Minibinder mutations against a Knr4/Smi1-like domain protein

The target was a Knr4/Smi1-like domain-containing protein from Nannocystis.

Target sequence: MDYDLADAVAKLKDIFTRRDIPTRFGKAPPAVVDELRNTLRIPSRYRAFLQEADPVDVETVTPTERVRLIPSDRLAVEQRIGEDGWQKNWVVIARSTLRGDLYFLDISRLDAEGDCPVFSVTTGAHSYQPALHASSFEQFLRILATNMEAAA

Starting binder sequence: SRRPALSPYEREYERLAERVLRDPALFNFIIRKLQEEYGASEPTIERYSPDDFLLRFRRGGRAIPLNNYQFMKEAQRILAELQ

All structures and effects here came from computational prediction, and none was confirmed by experiment.

Step 1 was A63G + K73R. The binder's Ala63 had rested against target Ala151, while Lys73, on helix 3, had formed a salt bridge with target Asp101, hydrogen-bonded to Ser120 and touched Ala131. Predicted affinity increased, and the variant became the parent sequence. Gly63 made a backbone-to-backbone hydrogen bond with Ala151, and Arg73 kept the lysine's contacts while also bonding to target Thr122, plausibly because its guanidinium group can reach more partners. Binder Arg56 gained a bond to the backbone of target Ala150. Either mutation could have supplied the benefit.

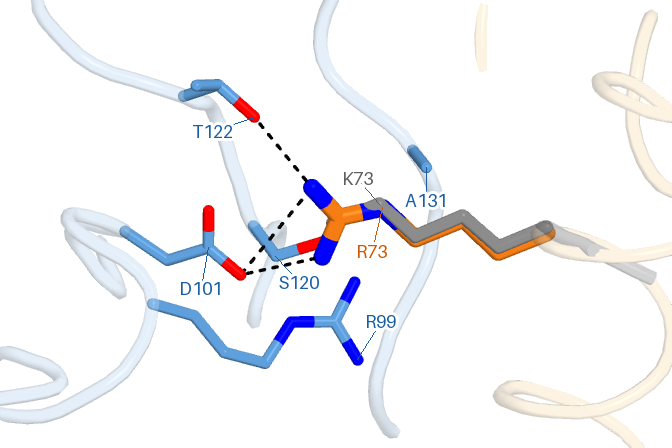
K73R with target Arg99, Asp101, Ser120, Thr122 and Ala131, showing the old side chain in gray, the new one in orange and target residues in blue. Only one of the repeated predictions is pictured each time, with dashes for its possible hydrogen bonds; the text goes by what most predictions agree on, which may be fewer bonds.

Step 2 combined L54V + R62T. Binder Leu54, on strand 2, had grazed target Thr146, Asn147 and Ala150, and Arg62, on strand 3, had lain against target Pro63. The pair was far inferior by the score and was dropped. Val54 only brushed Thr146, while Thr62 still met Pro63. The shorter side chains may have covered less surface, but such modest contact changes did not explain so large a loss.

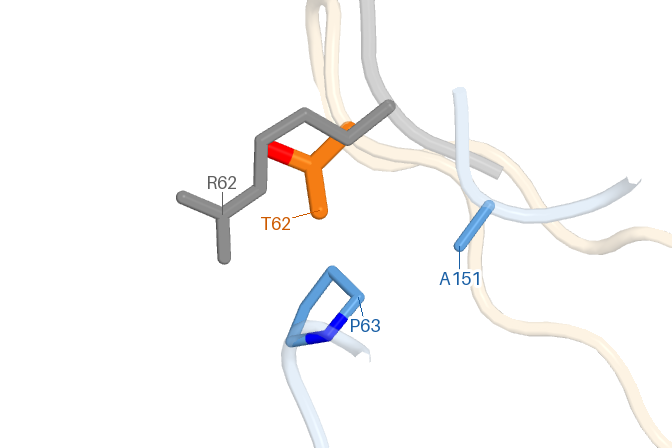
R62T with target Pro63 and Ala151.

Step 3 tried R58Q + R73Y. Binder Arg58 had no lasting target contact, whereas Arg73 engaged target Asp101, Ser120, Thr122 and Ala131. This variant was expected to be a weaker binder than the parent sequence. Gln58 also stayed clear of the target. Tyr73 retained Thr122 and Ala131 but lost the Asp101 salt bridge and the Ser120 bond, suggesting that this site prefers a positive charge, although the mutation was not tested alone.

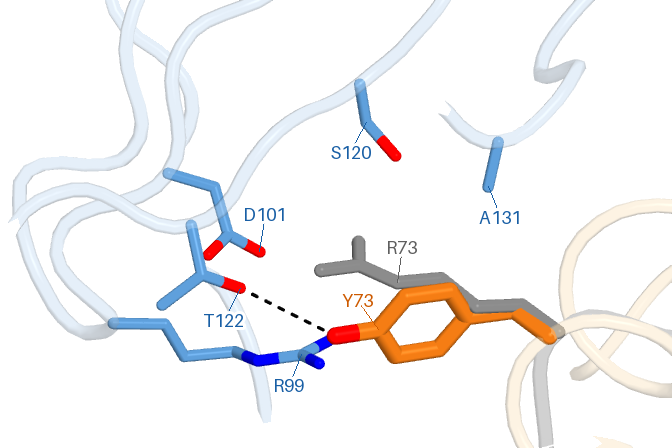
R73Y with target Arg99, Asp101, Ser120, Thr122 and Ala131.

Step 4 introduced L6R + I64K. Binder Leu6, in the N-terminal loop, had lightly touched target Arg109, and Ile64, on strand 3, had skimmed target Thr64. Predicted affinity fell sharply, and the pair was discarded. The binder could no longer be placed reliably on the target. Arg6 may have repelled Arg109, or a charged lysine may have suited the strand less well than isoleucine.

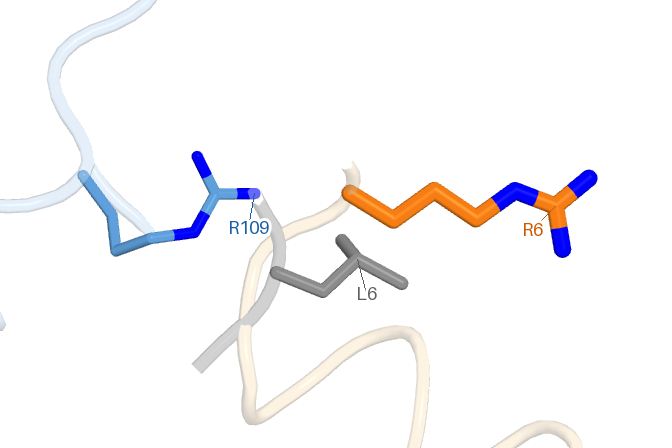
L6R beside target Arg109, with the variant overlaid on the parent's binding position.

In step 5 the mutations were P4G + N67S. The binder's Pro4 had made glancing contact with target Arg109, and Asn67, on strand 3, had leaned on target Ile143. They were computed to be strongly unfavorable and were not kept. No dependable binding arrangement emerged. Glycine could have loosened the loop, and serine could have left Ile143 less covered.

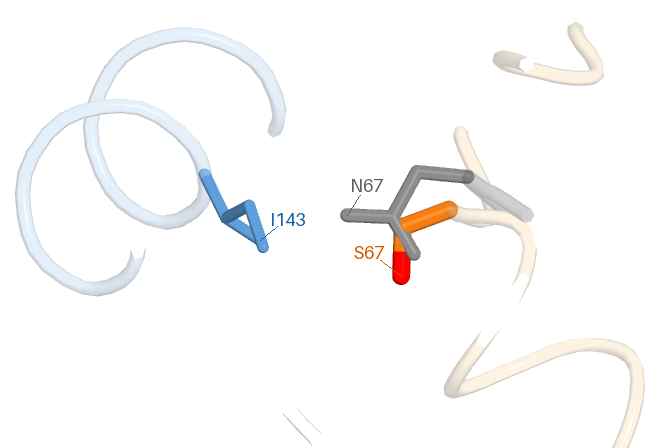
N67S with target Ile143.

Step 6 made the single mutation Y13K on helix 1, where the tyrosine had sat against target Leu132. The result was expected to be a much weaker binder, so Tyr13 stayed. The modelled complex became uncertain, probably because a flexible, charged lysine could not replace an aromatic ring over a hydrophobic leucine.

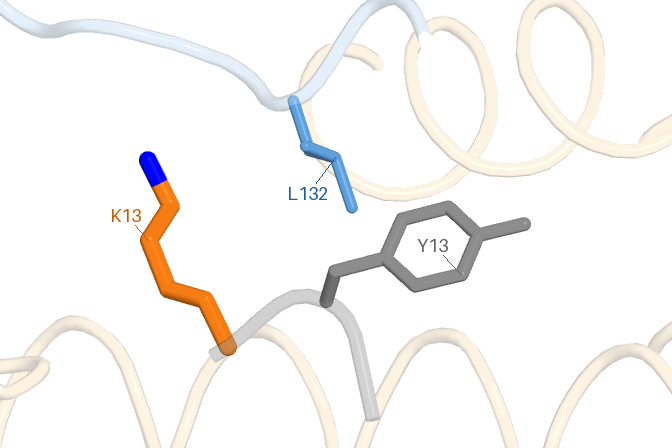
Y13K beside target Leu132, with the variant overlaid on the parent's binding position.

Step 7 paired F29L + P65V. Binder Phe29, on helix 2, had no regular target partner, while Pro65, on strand 3, nestled against target Asn147, Ala150 and Ala151. By the score, the variant was greatly inferior to the parent sequence, and it lacked a well-defined placement. Proline's compact ring may have fitted this alanine-rich helix surface especially well, though losing Phe29 could also have disturbed the binder's fold.

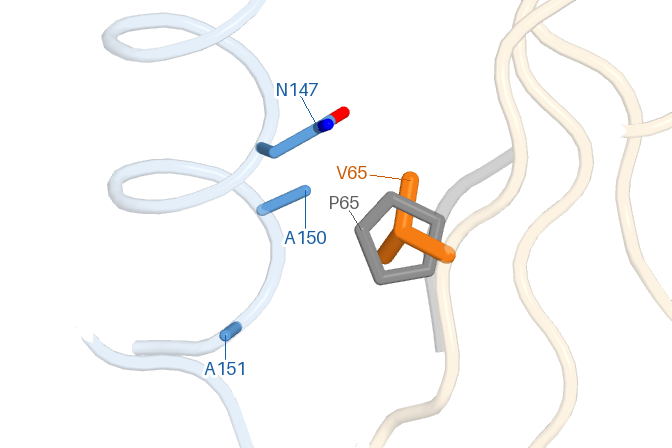
P65V with target Asn147, Ala150 and Ala151.

Step 8 was L54M + R73F. Binder Leu54 had been in slight contact with target Thr146, Asn147 and Ala150, and Arg73 had held its polar network with target Asp101, Ser120 and Thr122. A large decrease in predicted affinity ruled the pair out. No reliable complex was obtained. Phenylalanine offers neither charge nor side-chain hydrogen bonds, so it likely suited this site even less than tyrosine, but Met54 may have shared the blame.

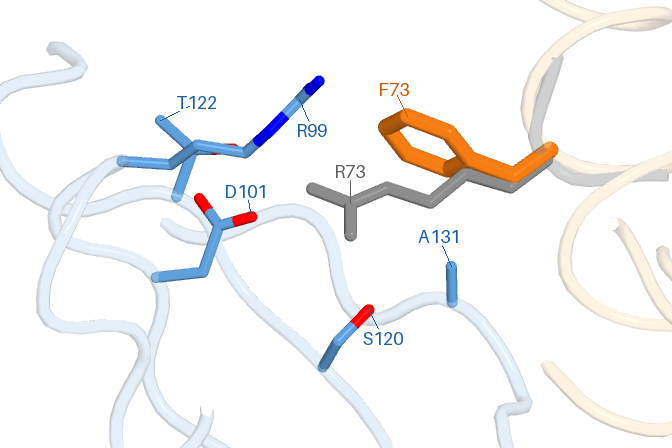
R73F with target Arg99, Asp101, Ser120, Thr122 and Ala131.

Step 9 tested A5P in the binder's N-terminal loop, where Ala5 had hydrogen-bonded through its backbone to target Arg109. Predicted affinity was essentially unchanged, and the parent sequence was retained. Pro5 preserved the bond, presumably because it depended on the backbone carbonyl, which proline also provides.

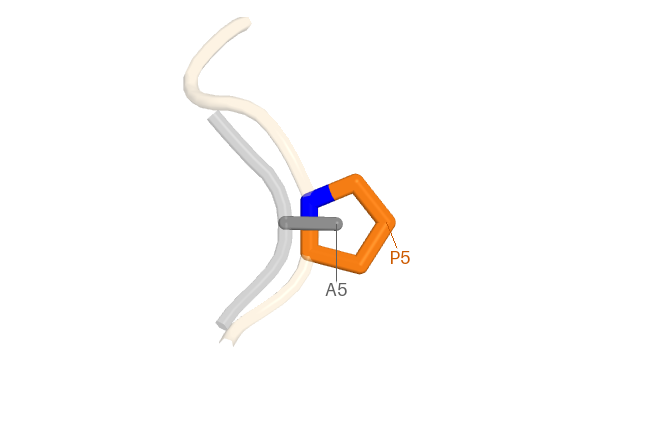
A5P, with no target residue near enough to be drawn.

Step 10 brought F57M + A80R, on the binder's strand 2 and helix 3. Neither original residue had touched the target consistently. The combination was computed to be favorable and became the parent sequence. Neither replacement made a persistent contact, but binder Tyr38 now lay against target Thr64. A subtle adjustment of the fold was possible, though the contacts did not show which mutation helped.

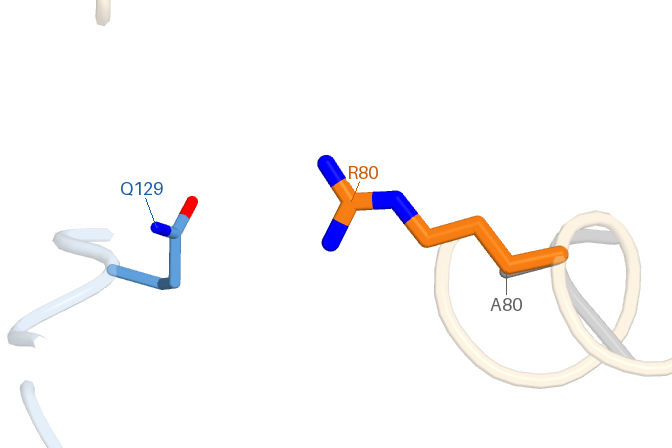
A80R with target Gln129.

Step 11 changed one residue on helix 3 with Q76R. The glutamine had lacked a stable target partner. The variant was expected to be a stronger binder and was carried forward as the parent sequence. Arg76 hydrogen-bonded to the backbone of target Gln129 and Pro130 and lay along Gln129 and Ala131. Its extra length probably let it reach loop carbonyls that glutamine could not.

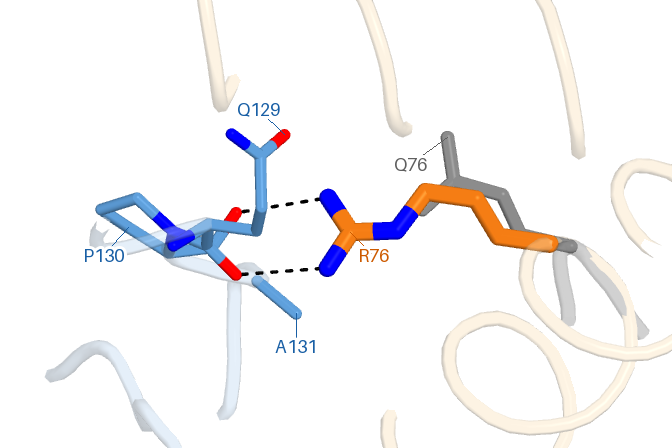
Q76R with target Gln129, Pro130 and Ala131.

Step 12 applied R59N + R62Y. Binder Arg59 had brushed target Pro63 and Thr64, and Arg62 had rested on Pro63. The pair proved markedly inferior by the score and was rejected. Neither new residue held a contact, and the binder shifted. Its Tyr38 and Ile64 left target Thr64, and its Gln70 lost a hydrogen bond to target Asn147. One or both arginines may have helped seat this edge of the interface.

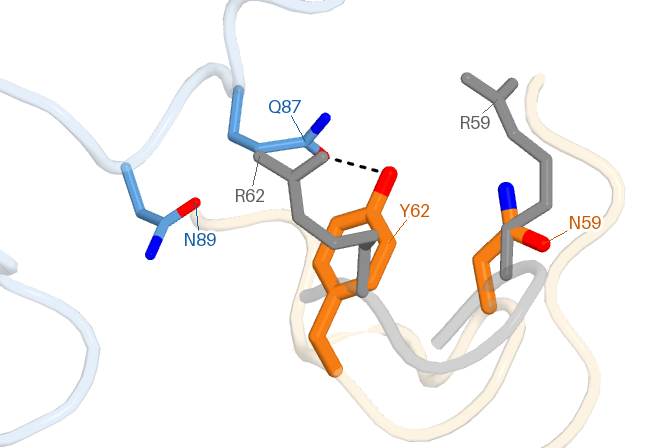
R62Y and R59N with target Gln87 and Asn89, the earlier binder overlaid on the new binding position.

Step 13 joined E10K + R56H. Binder Glu10, on helix 1, had formed a salt bridge with target Arg109 and lain against Phe119 and Leu132. Arg56, on strand 2, had touched target Ala150 and bonded to the backbone of Ala150 and Ala152. Predicted affinity dropped steeply, so neither mutation was kept. The binder's placement became unreliable. Lysine likely turned attraction to Arg109 into repulsion, and histidine may have been too short for the backbone bonds.

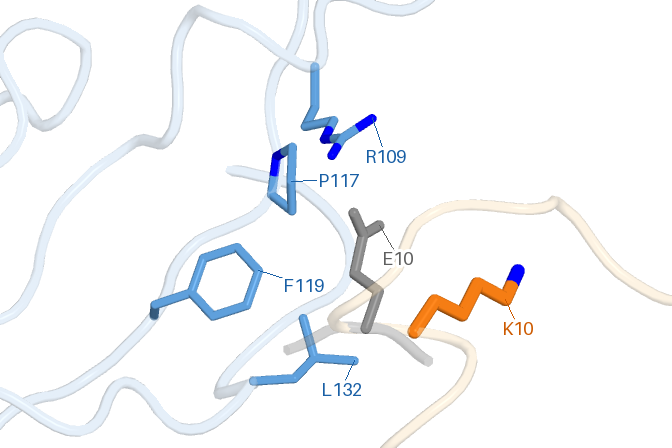
E10K with target Arg109, Pro117, Phe119 and Leu132.

Step 14 consisted of D52E + R76Q. Binder Asp52, on strand 2, had no sustained target contact, while Arg76 gripped the target's Gln129 and Pro130 backbone. The change was computed to be unfavorable and was set aside. Glu52 just reached target Gln139 and binder Gln70 gained a bond to target Glu65, but Gln76 made no lasting contact and binder Ile64 left target Thr64. Undoing step 11 was the likeliest cause.

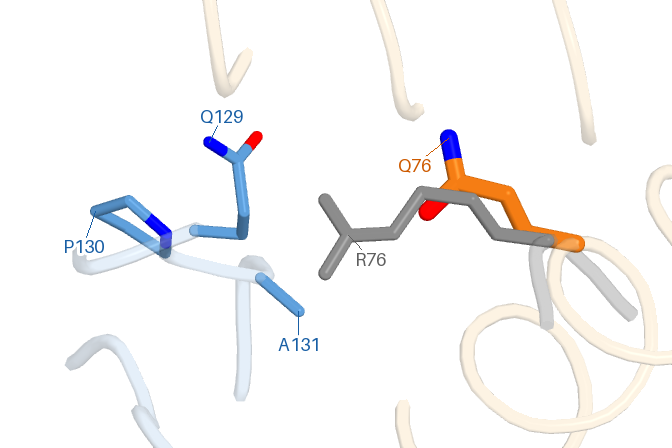
R76Q with target Gln129, Pro130 and Ala131.

Step 15 examined E10K alone, replacing the glutamate that met target Arg109, Phe119 and Leu132. A far weaker binder was expected, and the parent sequence stood. Lys10 kept only the Leu132 contact, losing both the salt bridge and Phe119. This mutation was therefore sufficient for a large loss like that in step 13, consistent with a need for an acidic partner for Arg109.

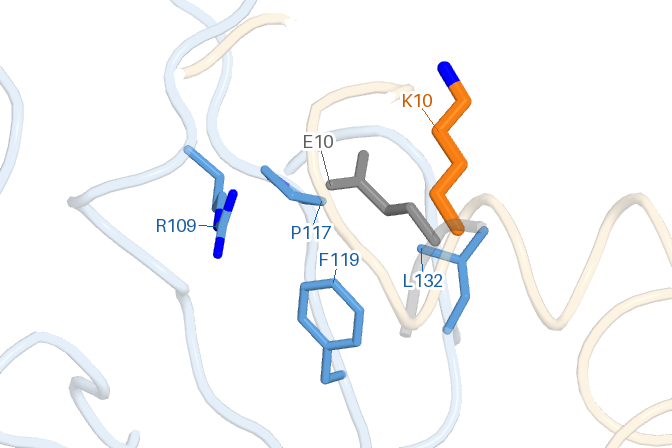
E10K on its own, with target Arg109, Pro117, Phe119 and Leu132.

Step 16 used E10D + R80S. Binder Glu10 had paired with target Arg109 while touching Phe119 and Leu132, and Arg80 had by then come to graze target Gln129. The variant was much inferior by the score and was abandoned. Asp10 kept the salt bridge but lost the close fit against all those residues, and Ser80 made no regular contact. Glutamate's length thus seemed to matter along with its charge, though losing Arg80 may have contributed.

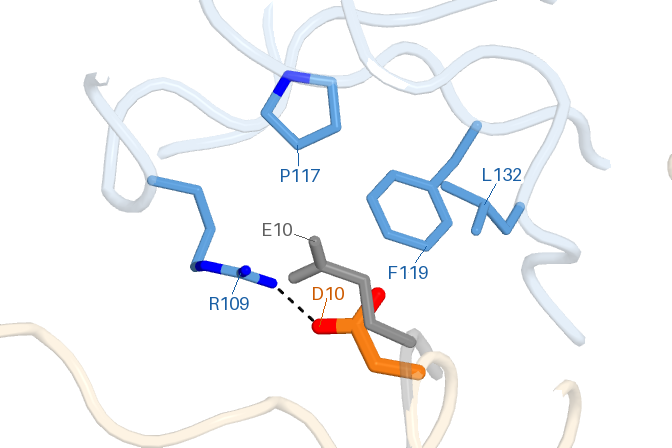
E10D with target Arg109, Pro117, Phe119 and Leu132.

Step 17 was R56F, at the binder arginine that touched target Ala150 and bonded to the Ala150 and Ala152 backbone. Predicted affinity decreased, and the arginine was retained. Phe56 still lay against Ala150 but made no hydrogen bonds, and binder Gln70 lost its bond to target Asn147. The carbonyls at the end of this target helix apparently favored a long hydrogen-bond donor over a ring.

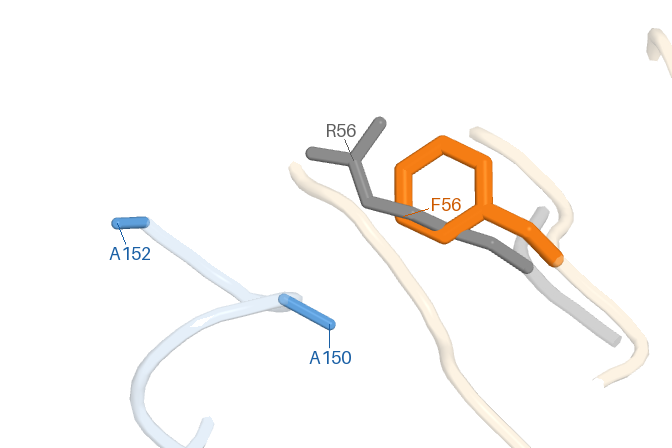
R56F with target Ala150 and Ala152.

Step 18 took R62Y by itself, at the binder position resting on target Pro63. It was computed to be highly unfavorable and was not adopted. The complex could not be modelled with confidence, showing that this mutation could cause a large loss without R59N. Threonine here had also accompanied a large loss, hinting that arginine's length or charge mattered, although the Pro63 contact alone did not explain why.

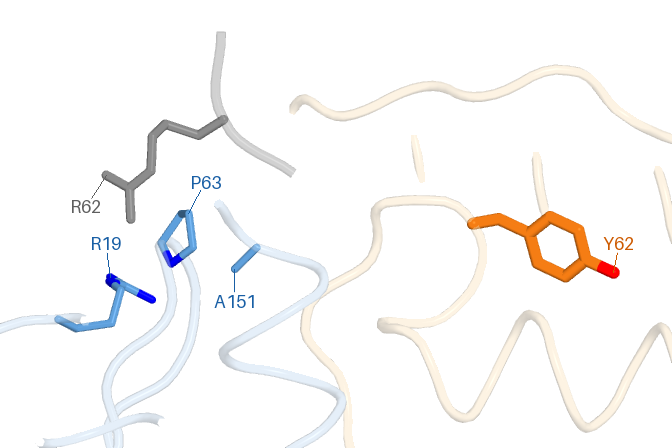
R62Y with target Arg19, Pro63 and Ala151, the variant overlaid on the parent's binding position.

The best design was the parent sequence from step 11, carrying F57M + A63G + K73R + Q76R + A80R. It was far superior to the starting binder by the score, and its interface was predicted with confidence.

Final binder sequence: SRRPALSPYEREYERLAERVLRDPALFNFIIRKLQEEYGASEPTIERYSPDDFLLRMRRGGRGIPLNNYQFMREARRILRELQ

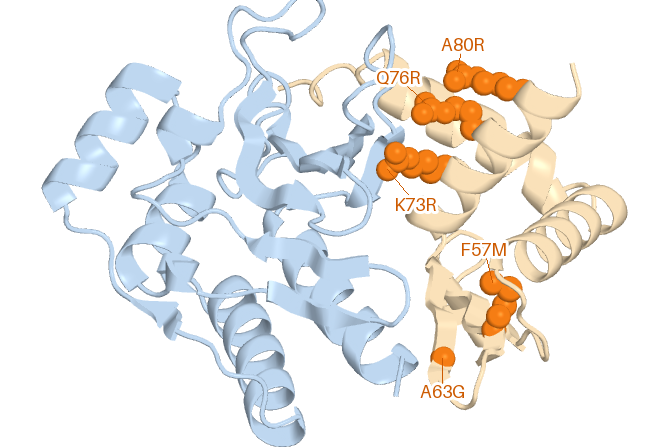
The whole final complex, with the target pale blue, the binder pale orange and side chains that differ from the start as orange spheres.

Overall, the predictions favored long, positively charged hydrogen-bond donors on the binder: Arg73 for target Asp101, Ser120 and Thr122, Arg76 for the Gln129 and Pro130 backbone, and Arg56 for the Ala150 and Ala152 backbone. They also favored keeping Arg62 against target Pro63, a full-length acid at position 10 opposite target Arg109, and an aromatic ring at position 13 over target Leu132. Small residues, Gly63 and Pro65, appeared to suit the target helix around Ala150 and Ala151, though neither was tested alone. Binder Tyr9 and Tyr69 covered hydrophobic target surface and Glu74 paired with target Arg99, but these were never varied.

The clearest changes to avoid, by prediction, were lysine at binder position 10 or 13, tyrosine at 62 and phenylalanine at 56. Paired mutations also argued against an aromatic residue at 73 and shorter side chains at 10 or 76.